# Fitting a helical minibinder to the strands of NapD

A face built from β-strands offers a binder flat, greasy patches interrupted by polar side chains. The chemical problem is to cover those patches closely without crowding them or leaving buried polar groups unpartnered. Here the target was the chaperone NapD from Haemophilus, and the binder was a 75-residue minibinder that met it with two helices. All structures and binding outcomes below were computed, and none was measured in an assay.

Target sequence: MKINDLIKTDTVEKWQVCGIVVQCMVSKLGIIQSELSKLPDTEIHAVNEENGKIVAVMQANSQKELANRMELARDIDGVITVSLVYHQVEDN

Starting binder: MSLRELIAEFLKEFLEEHQDAFDKYQEAYMEAEEALRRGDVEKAREKLEEAQEEFQEVMQEFQEQMHEVIQELQQ

A model of the two together, with the target as the first chain:
């Protein structure tokens, strides 16, 4: 048994924080804002109604949970892109 | 000011400064979807991959700027 065999990349859940940009069809911004606000631990911080860009912050206990939540956002009717611009794991 | 608020404030300014890059990424993504609607899966994949590679450089710039801001606040 080698020492590296004892070092595992176990998934210890740590709080994740990310900043995202959502690019949207302008005509559907109202419904997109409503649907985004229903997502867990998702905060809208800015909406530009002229160009359809939304700045939001998401938080989760794991990268997998964040990825799933971003996929839910991508599935909202009228969302064109969801871009993960910044991602940080917080020490708790 | 919380980390969430800090990220949001800096990202808002970054988005304003790099609107053209985000617009270009959106356009490339829409072109990929158009190709997929025509049944050209290979072109759709190609356009999406190219858009993601080009956009990755913009996102890397943000992460570097944000790390500098966080380091300054830890003083």
């Amino acid at each position: 048994m080698k020492i590296n065999d004892l070092i595992k990349t176990d998934t210890v859940e740590k709080w994740q924080v990310c900043g995202i940009v959502v690019q949207c069809m302008v005509s559907k911004l109202g419904i997109i804002q409503s649907e985004l606000s229903k997502l867990p631990d998702t905060e809208i911080h800015a909406v530009n109604e002229e160009n359809g860009k939304i700045v939001a912050v998401m938080q989760a206990n794991s990268q997998k949970e964040l990825a799933n939540r971003m996929e839910l956002a991508r599935d909202i009717d009228g969302v064109i892109t969801v871009s993960l611009v910044y991602h940080q794991v917080e020490d708790n | 000011m919380s980390l969430r608020e800090l990220i949001a404030e800096f990202l808002k300014e970054f988005l304003e400064e790099h609107q053209d890059a985000f617009d270009k990424y959106q356009e490339a993504y829409m072109e990929a979807e158009e190709a997929l609607r025509r049944g050209d899966v290979e072109k759709a994949r190609e356009k999406l991959e190219e858009a993601q590679e080009e956009f990755q450089e913009v996102m890397q710039e943000f992460q570097e700027q944000m790390h500098e801001v966080i380091q300054e606040l830890q003083q």

Each trial mutated the incumbent, the best design so far, and was compared with it. Mutated residues always belong to the binder.

## Trial 1

Tyr25→Leu and Met30→Leu changed first-helix residues that lay against target Thr81 and Ile80, respectively. Predicted affinity rose, and this design became the incumbent. Leu25 only grazed the target, Leu30 still covered Ile80, and binder Phe14 gained target Val85, although other packing was lost. Leucine suits helices and may have seated this segment better, but neither mutation was tested alone.

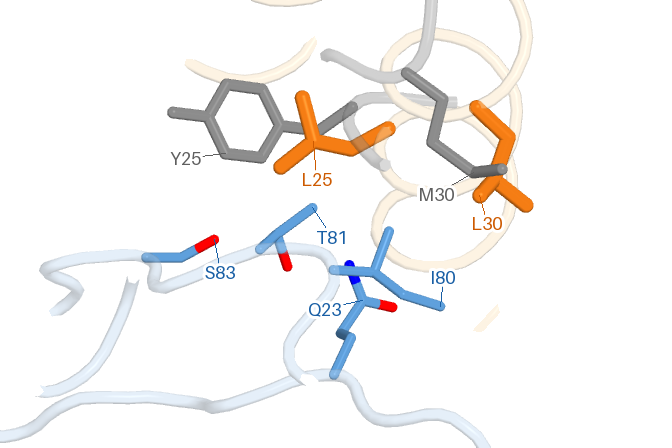
Tyr25→Leu and Met30→Leu near target Gln23, Ile80, Thr81 and Ser83, with old side chains gray, new ones orange and target residues blue. In every panel, a dashed line is a polar contact in that particular model; the text follows the consensus of the predictions, so the two can differ.

## Trial 2

Leu15→Glu altered a first-helix contact with target Val21 and Lys53, while His67→Met removed a second-helix hydrogen bond to target Tyr86. The predicted effect was strongly negative. No reliable pose emerged. Glutamate might have paired with the lysine, but placing a charge beside valine was plausibly costly, as was losing the histidine.

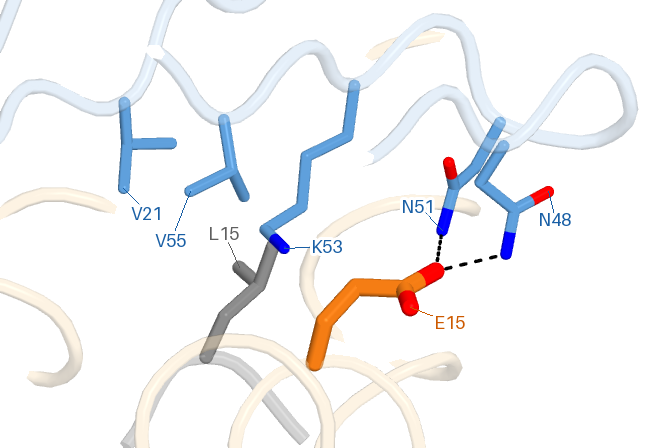
Leu15→Glu with target Val21, Lys53 and Val55.

## Trial 3

Met1→Gln changed a terminal residue with no lasting target contact, and Met59→Ile a second-helix residue resting on target Val85. The result was a better predicted binder, and both were carried forward. Gln1 stayed free, Ile59 kept Val85, and binder Leu11 regained target Val21. The less flexible isoleucine seemed the likelier cause, though it was not isolated.

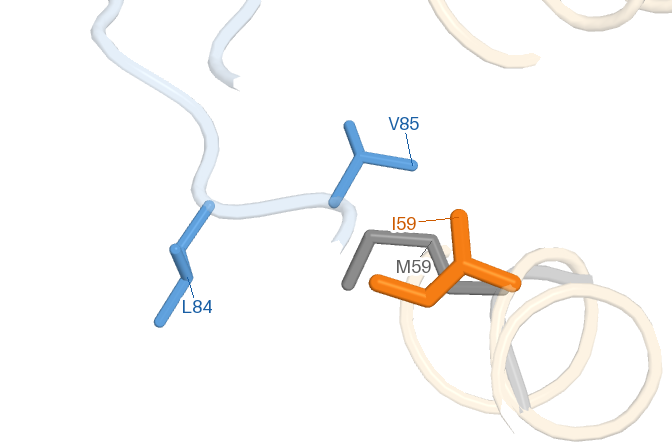
Met59→Ile with target Leu84 and Val85.

## Trial 4

Gln26→Gly, Tyr29→Gln and Phe55→Met replaced residues touching target Gln23 and Ile80, Thr81, and Ser83, respectively. Predicted affinity was essentially unchanged, so the incumbent stayed. Gly26 barely reached the target and Met55 lost steady contact, while Gln29 covered Ile80 and Thr81. Binder Gln19 gained a hydrogen bond to target Lys53. Either the old side chains contributed little, or gains offset losses.

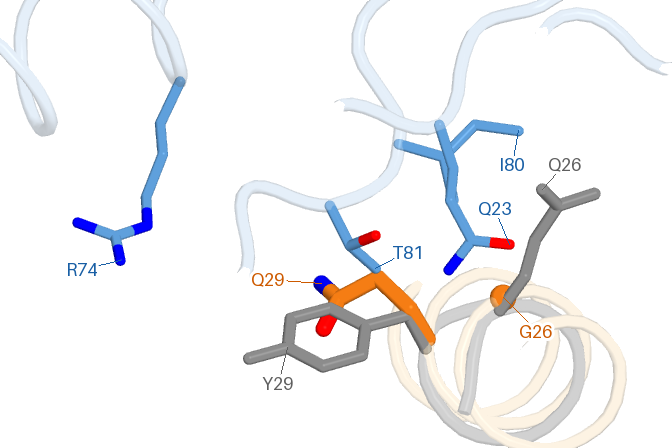
Gln26→Gly and Tyr29→Gln with target Gln23, Ile80 and Thr81.

## Trial 5

Gln19→Met changed a first-helix residue brushing target Asn51 and Lys53, and Phe55→Met again replaced the ring on target Ser83. The predicted effect was neutral, and neither was kept. Met19 packed against Lys53, whose long carbon chain can accept a nonpolar neighbor. Met55 again drew away, suggesting that the Ser83 contact was dispensable.

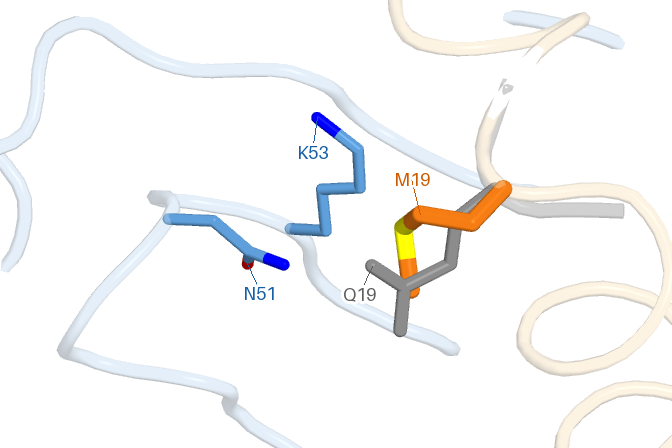
Gln19→Met with target Asn51 and Lys53.

## Trial 6

Leu30→Ser shortened the side chain on target Ile80. Gln63→Val replaced a second-helix amide that hydrogen-bonded to the backbone of target Val85. Predicted affinity fell sharply. The binder could not be placed with confidence. Serine offers little nonpolar surface, and valine's side chain cannot hydrogen-bond, so either could have been responsible.

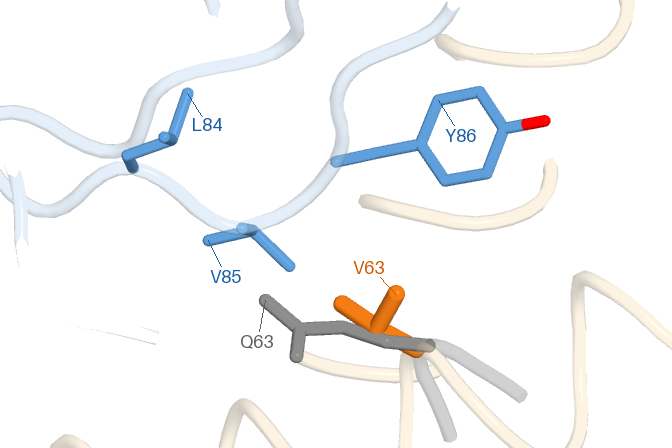
Gln63→Val with target Leu84, Val85 and Tyr86.

## Trial 7

Leu3→Phe, Leu11→Phe and Lys12→Gly all lay in the first helix. Leu3 had touched target Val17 and Glu90, and Leu11 sat among target Gly19, Ile20, Val21, Val55 and Val85. Lys12 had lain along target His45, Ala46 and Val55, hydrogen-bonding to the His45 backbone. This was a far poorer predicted binder, with no dependable pose. Phe11 may have overfilled its hollow, while glycine removed the lysine's contacts and could have loosened the helix.

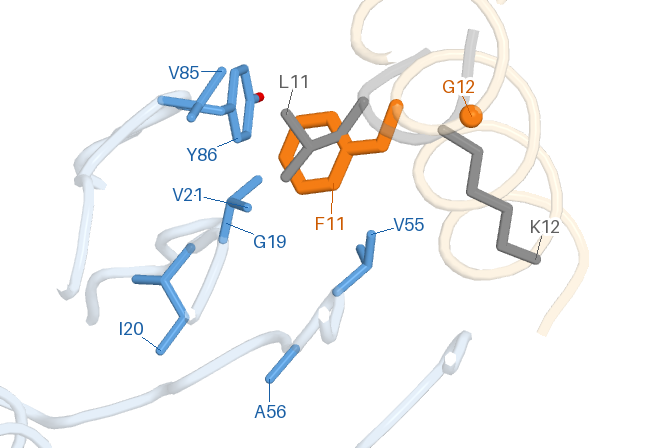
Leu11→Phe and Lys12→Gly with target Gly19, Ile20, Val21, Val55 and Val85.

## Trial 8

Glu5→Leu changed a residue that only skimmed target His45, and Leu11→Tyr revisited the hollow over target Gly19. Predicted affinity dropped steeply. Again the pose was unresolved. Because position 5 was peripheral, suspicion fell on Tyr11, which would push a ring and a hydroxyl in among valines.

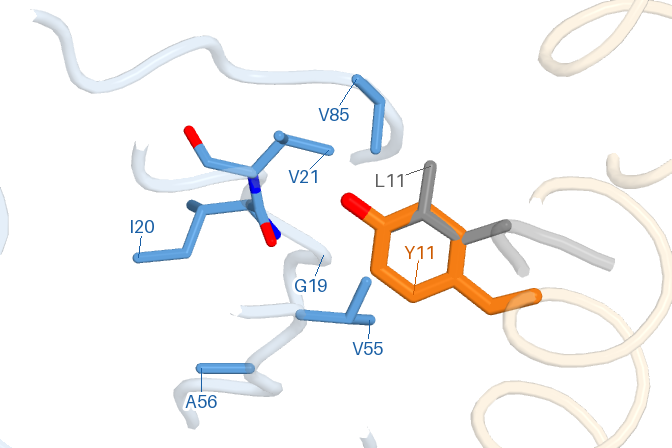
Leu11→Tyr with target Gly19, Ile20, Val21, Val55 and Val85.

## Trial 9

Ile7→Trp and Ala8→Gln enlarged first-helix neighbors, the former touching target Val17 and Tyr86 and the latter target His45. The predicted effect was heavily negative. No convincing complex formed. The added bulk probably held the helix away from the strands.

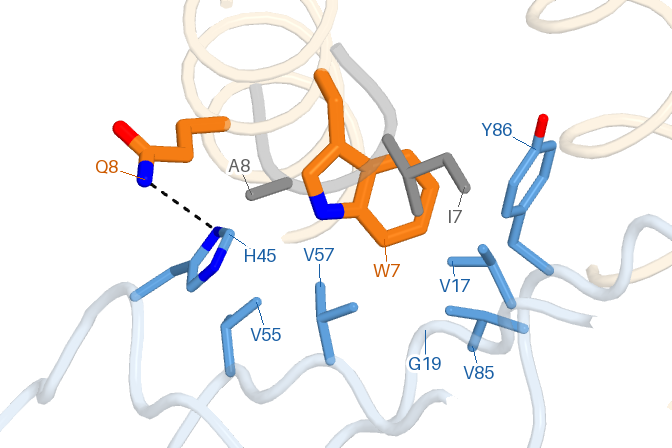
Ile7→Trp and Ala8→Gln with target Val17, His45 and Tyr86.

## Trial 10

Leu3→Trp replaced the contact with target Val17 and Glu90, and Phe14→Tyr added a hydroxyl to a ring on target Val85. A much poorer predicted binder resulted. Trp3 merely grazed Glu90, Tyr14 had no steady contact, and binder His67 let go of target Tyr86. Both larger side chains apparently fitted less well than their predecessors.

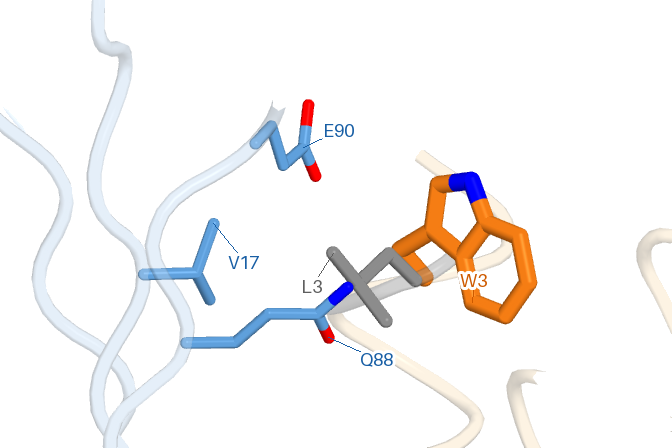
Leu3→Trp with target Val17, Gln88 and Glu90.

## Trial 11

Ile7→Val trimmed the residue on target Val17 and Tyr86, while Phe62→Ala removed a second-helix ring from target Val85. Predicted affinity held about level, and the incumbent remained. Val7 kept only Tyr86, and Ala62 scarcely touched the target. Other binder residues around Val85 and Tyr86 may have made the lost packing redundant.

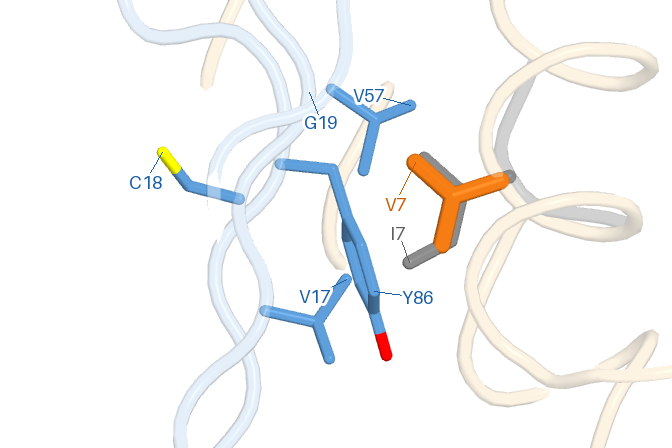
Ile7→Val with target Val17, Gly19 and Tyr86.

## Trial 12

Leu25→Ile changed a residue lightly touching target Gln23, Thr81 and Ser83, and Tyr29→Met one lying on Thr81. Predicted affinity fell a long way. No trustworthy pose was found, and the old contacts did not explain why. Since glutamine had been tolerated at 29, β-branched Ile25 disturbing the helix was one possibility.

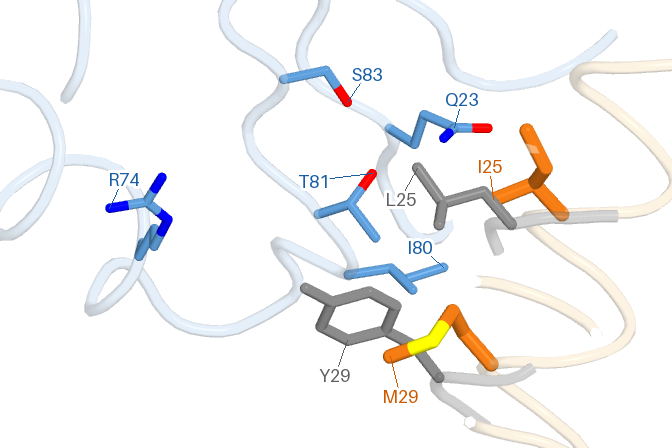
Tyr29→Met and Leu25→Ile with target Gln23, Ile80, Thr81 and Ser83.

## Trial 13

Arg4→Pro removed a salt bridge to target Glu43 and packing on target Val57 and Gln59. With it came Gln19→Met, near target Asn51 and Lys53, and Gln26→Gly, at target Gln23 and Ile80. The predicted effect was positive, giving a new incumbent. Pro4 rested on target Val17 and Gln59, Met19 packed on Asn51 and Lys53, and Gly26 made only glancing contact.

Proline is well tolerated in a helix's first turn, and an exposed salt bridge is often worth little. The other two mutations had appeared in neutral trials, which pointed toward Pro4 without proving its role.

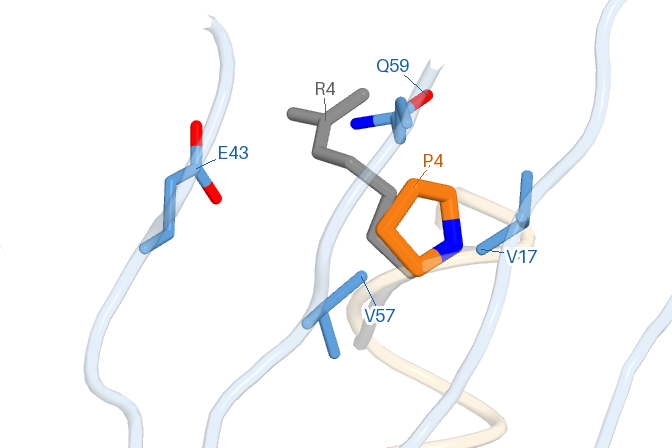
Arg4→Pro with target Val17, Glu43, Val57 and Gln59.

## Trial 14

Leu11→Thr put a smaller, polar residue into the hollow over target Gly19, and Phe55→Met changed the contact with target Ser83. The design was a poorer predicted binder. Thr11 kept target Gly19, Val55 and Val85 but lost Ile20 and Val21, and Met55 again lacked steady contact. As Met55 had been tolerated before, an underfilled hollow was the likelier explanation.

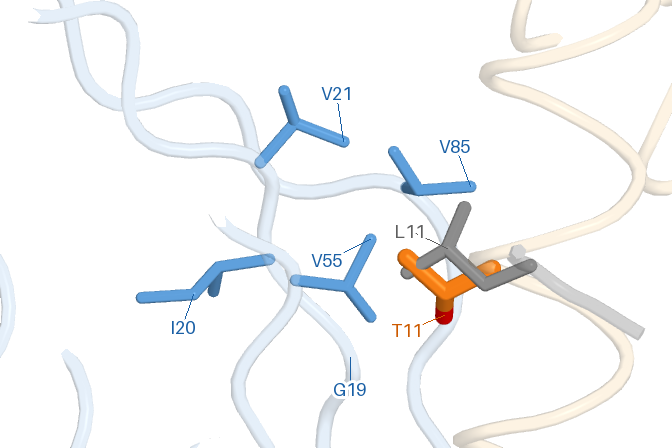
Leu11→Thr with target Gly19, Ile20, Val21, Val55 and Val85.

## Trial 15

Ala8→Gly removed the methyl on target His45. Phe22→Tyr modified a first-helix residue that packed on target Val21 and Val85 and made a backbone hydrogen bond with target Gln23. Predicted affinity fell substantially. Gly8 barely met the target, and Tyr22 kept the hydrogen bond and Val21 but lost Val85. A more flexible helix or a poorly accommodated hydroxyl could each have contributed.

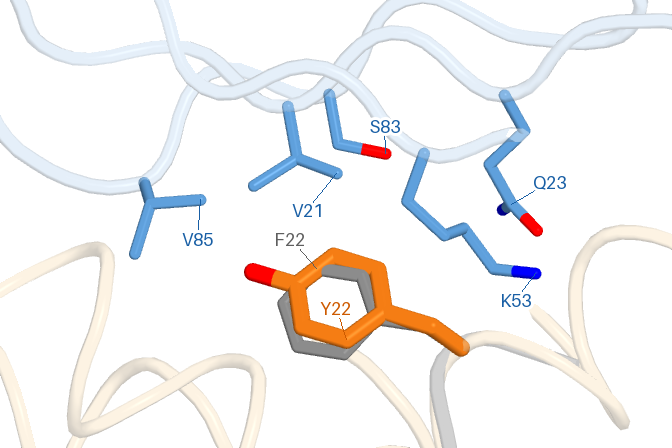
Phe22→Tyr with target Val21, Gln23 and Val85.

## Trial 16

Ala8→Val enlarged the residue facing target His45, and Phe62→Leu shrank one on target Val85 and Tyr86. The predicted effect was markedly negative. Val8 still touched His45, but Leu62 disengaged and binder Leu11 lost target Ile20 and Val21. Alanine had earlier been tolerated at 62, so Val8 may have levered the first helix out of place.

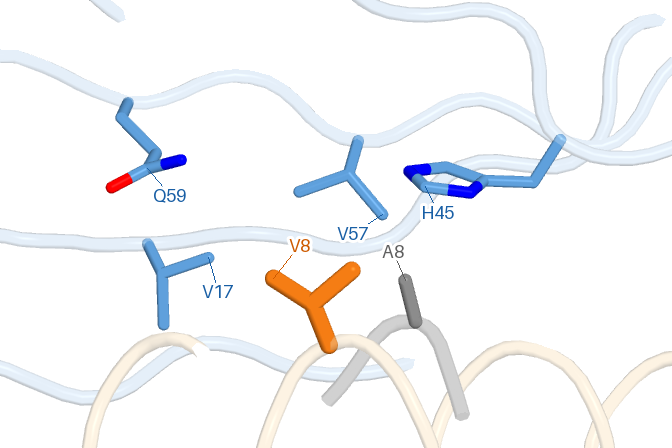
Ala8→Val with target Val17, His45, Val57 and Gln59, the old binder overlaid on the new pose.

## Trial 17

Leu30→Tyr replaced the side chain on target Ile80, and Gln63→Leu one that touched target Tyr86 and hydrogen-bonded to the Val85 backbone. This gave a considerably poorer predicted binder. Tyr30 found no stable contact, while Leu63 kept Tyr86 without the hydrogen bond. The same positions had changed together in trial 6, so their separate importance remained unknown.

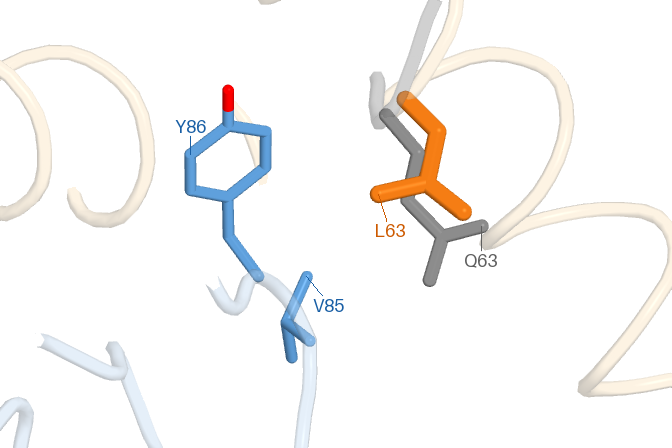
Gln63→Leu with target Val85 and Tyr86.

## Trial 18

Pro4→Trp changed the residue on target Val17 and Gln59, and Met66→Ile a second-helix residue on target Tyr86. Predicted affinity fell greatly. Both kept their partners and Trp4 also reached target Glu90, but binder Leu3 lost target Gln88 and Glu90, and binder Phe62 lost Tyr86. The new side chains may have displaced their neighbors.

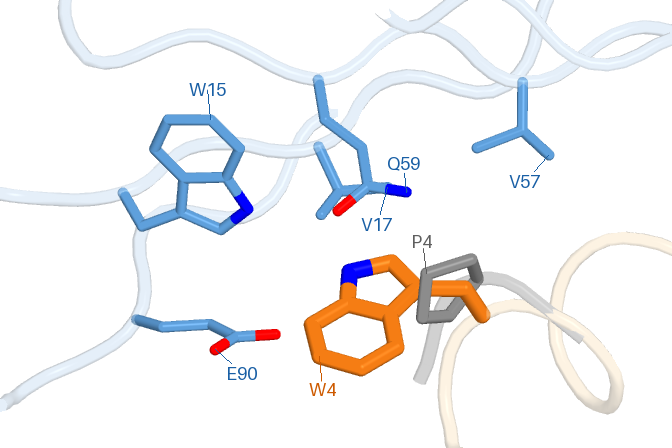
Pro4→Trp with target Val17, Gln59 and Glu90.

## The final design and what NapD wants

The best design came from trial 13 and carried Met1→Gln, Arg4→Pro, Gln19→Met, Tyr25→Leu, Gln26→Gly, Met30→Leu and Met59→Ile. It was a far better predicted binder than the start, with a confidently modelled interface.

Final binder: QSLPELIAEFLKEFLEEHMDAFDKLGEAYLEAEEALRRGDVEKAREKLEEAQEEFQEVIQEFQEQMHEVIQELQQ

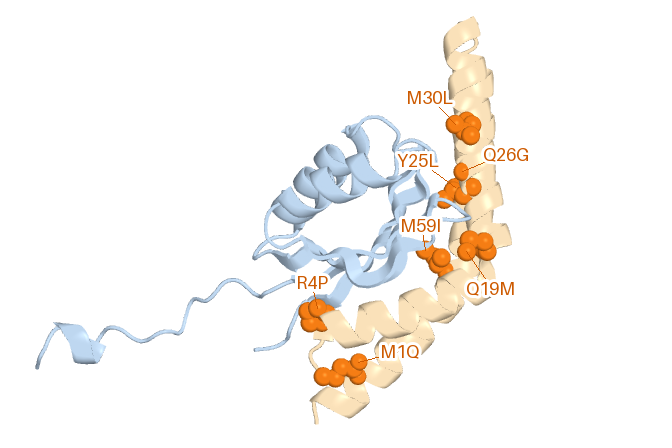
The final complex, with the target pale blue, the binder pale orange and side chains that differ from the start as orange spheres.

Mutations always came in groups, so preferences at single positions are inferences. The predictions favor a close nonpolar fit along the first helix: leucine at 11 over target Gly19 and its surrounding valines, alanine at 8 against target His45, and phenylalanine at 22 on target Val21 and Val85. They also favor compact residues at 3, 4 and 7, and leucine at 30 on target Ile80.

On the second helix, they favor isoleucine at 59 on target Val85, glutamine at 63 to bond with that residue's backbone, and methionine at 66 on target Tyr86. The original side chains at binder positions 26, 55 and 62 appeared expendable, as did the salt bridge from Arg4.

The predictions argue against aromatic bulk at binder positions 3, 4, 7 and 11, replacing Ala8, and adding hydroxyls or charge where binder residues 11, 14, 15 and 22 meet the target's valines.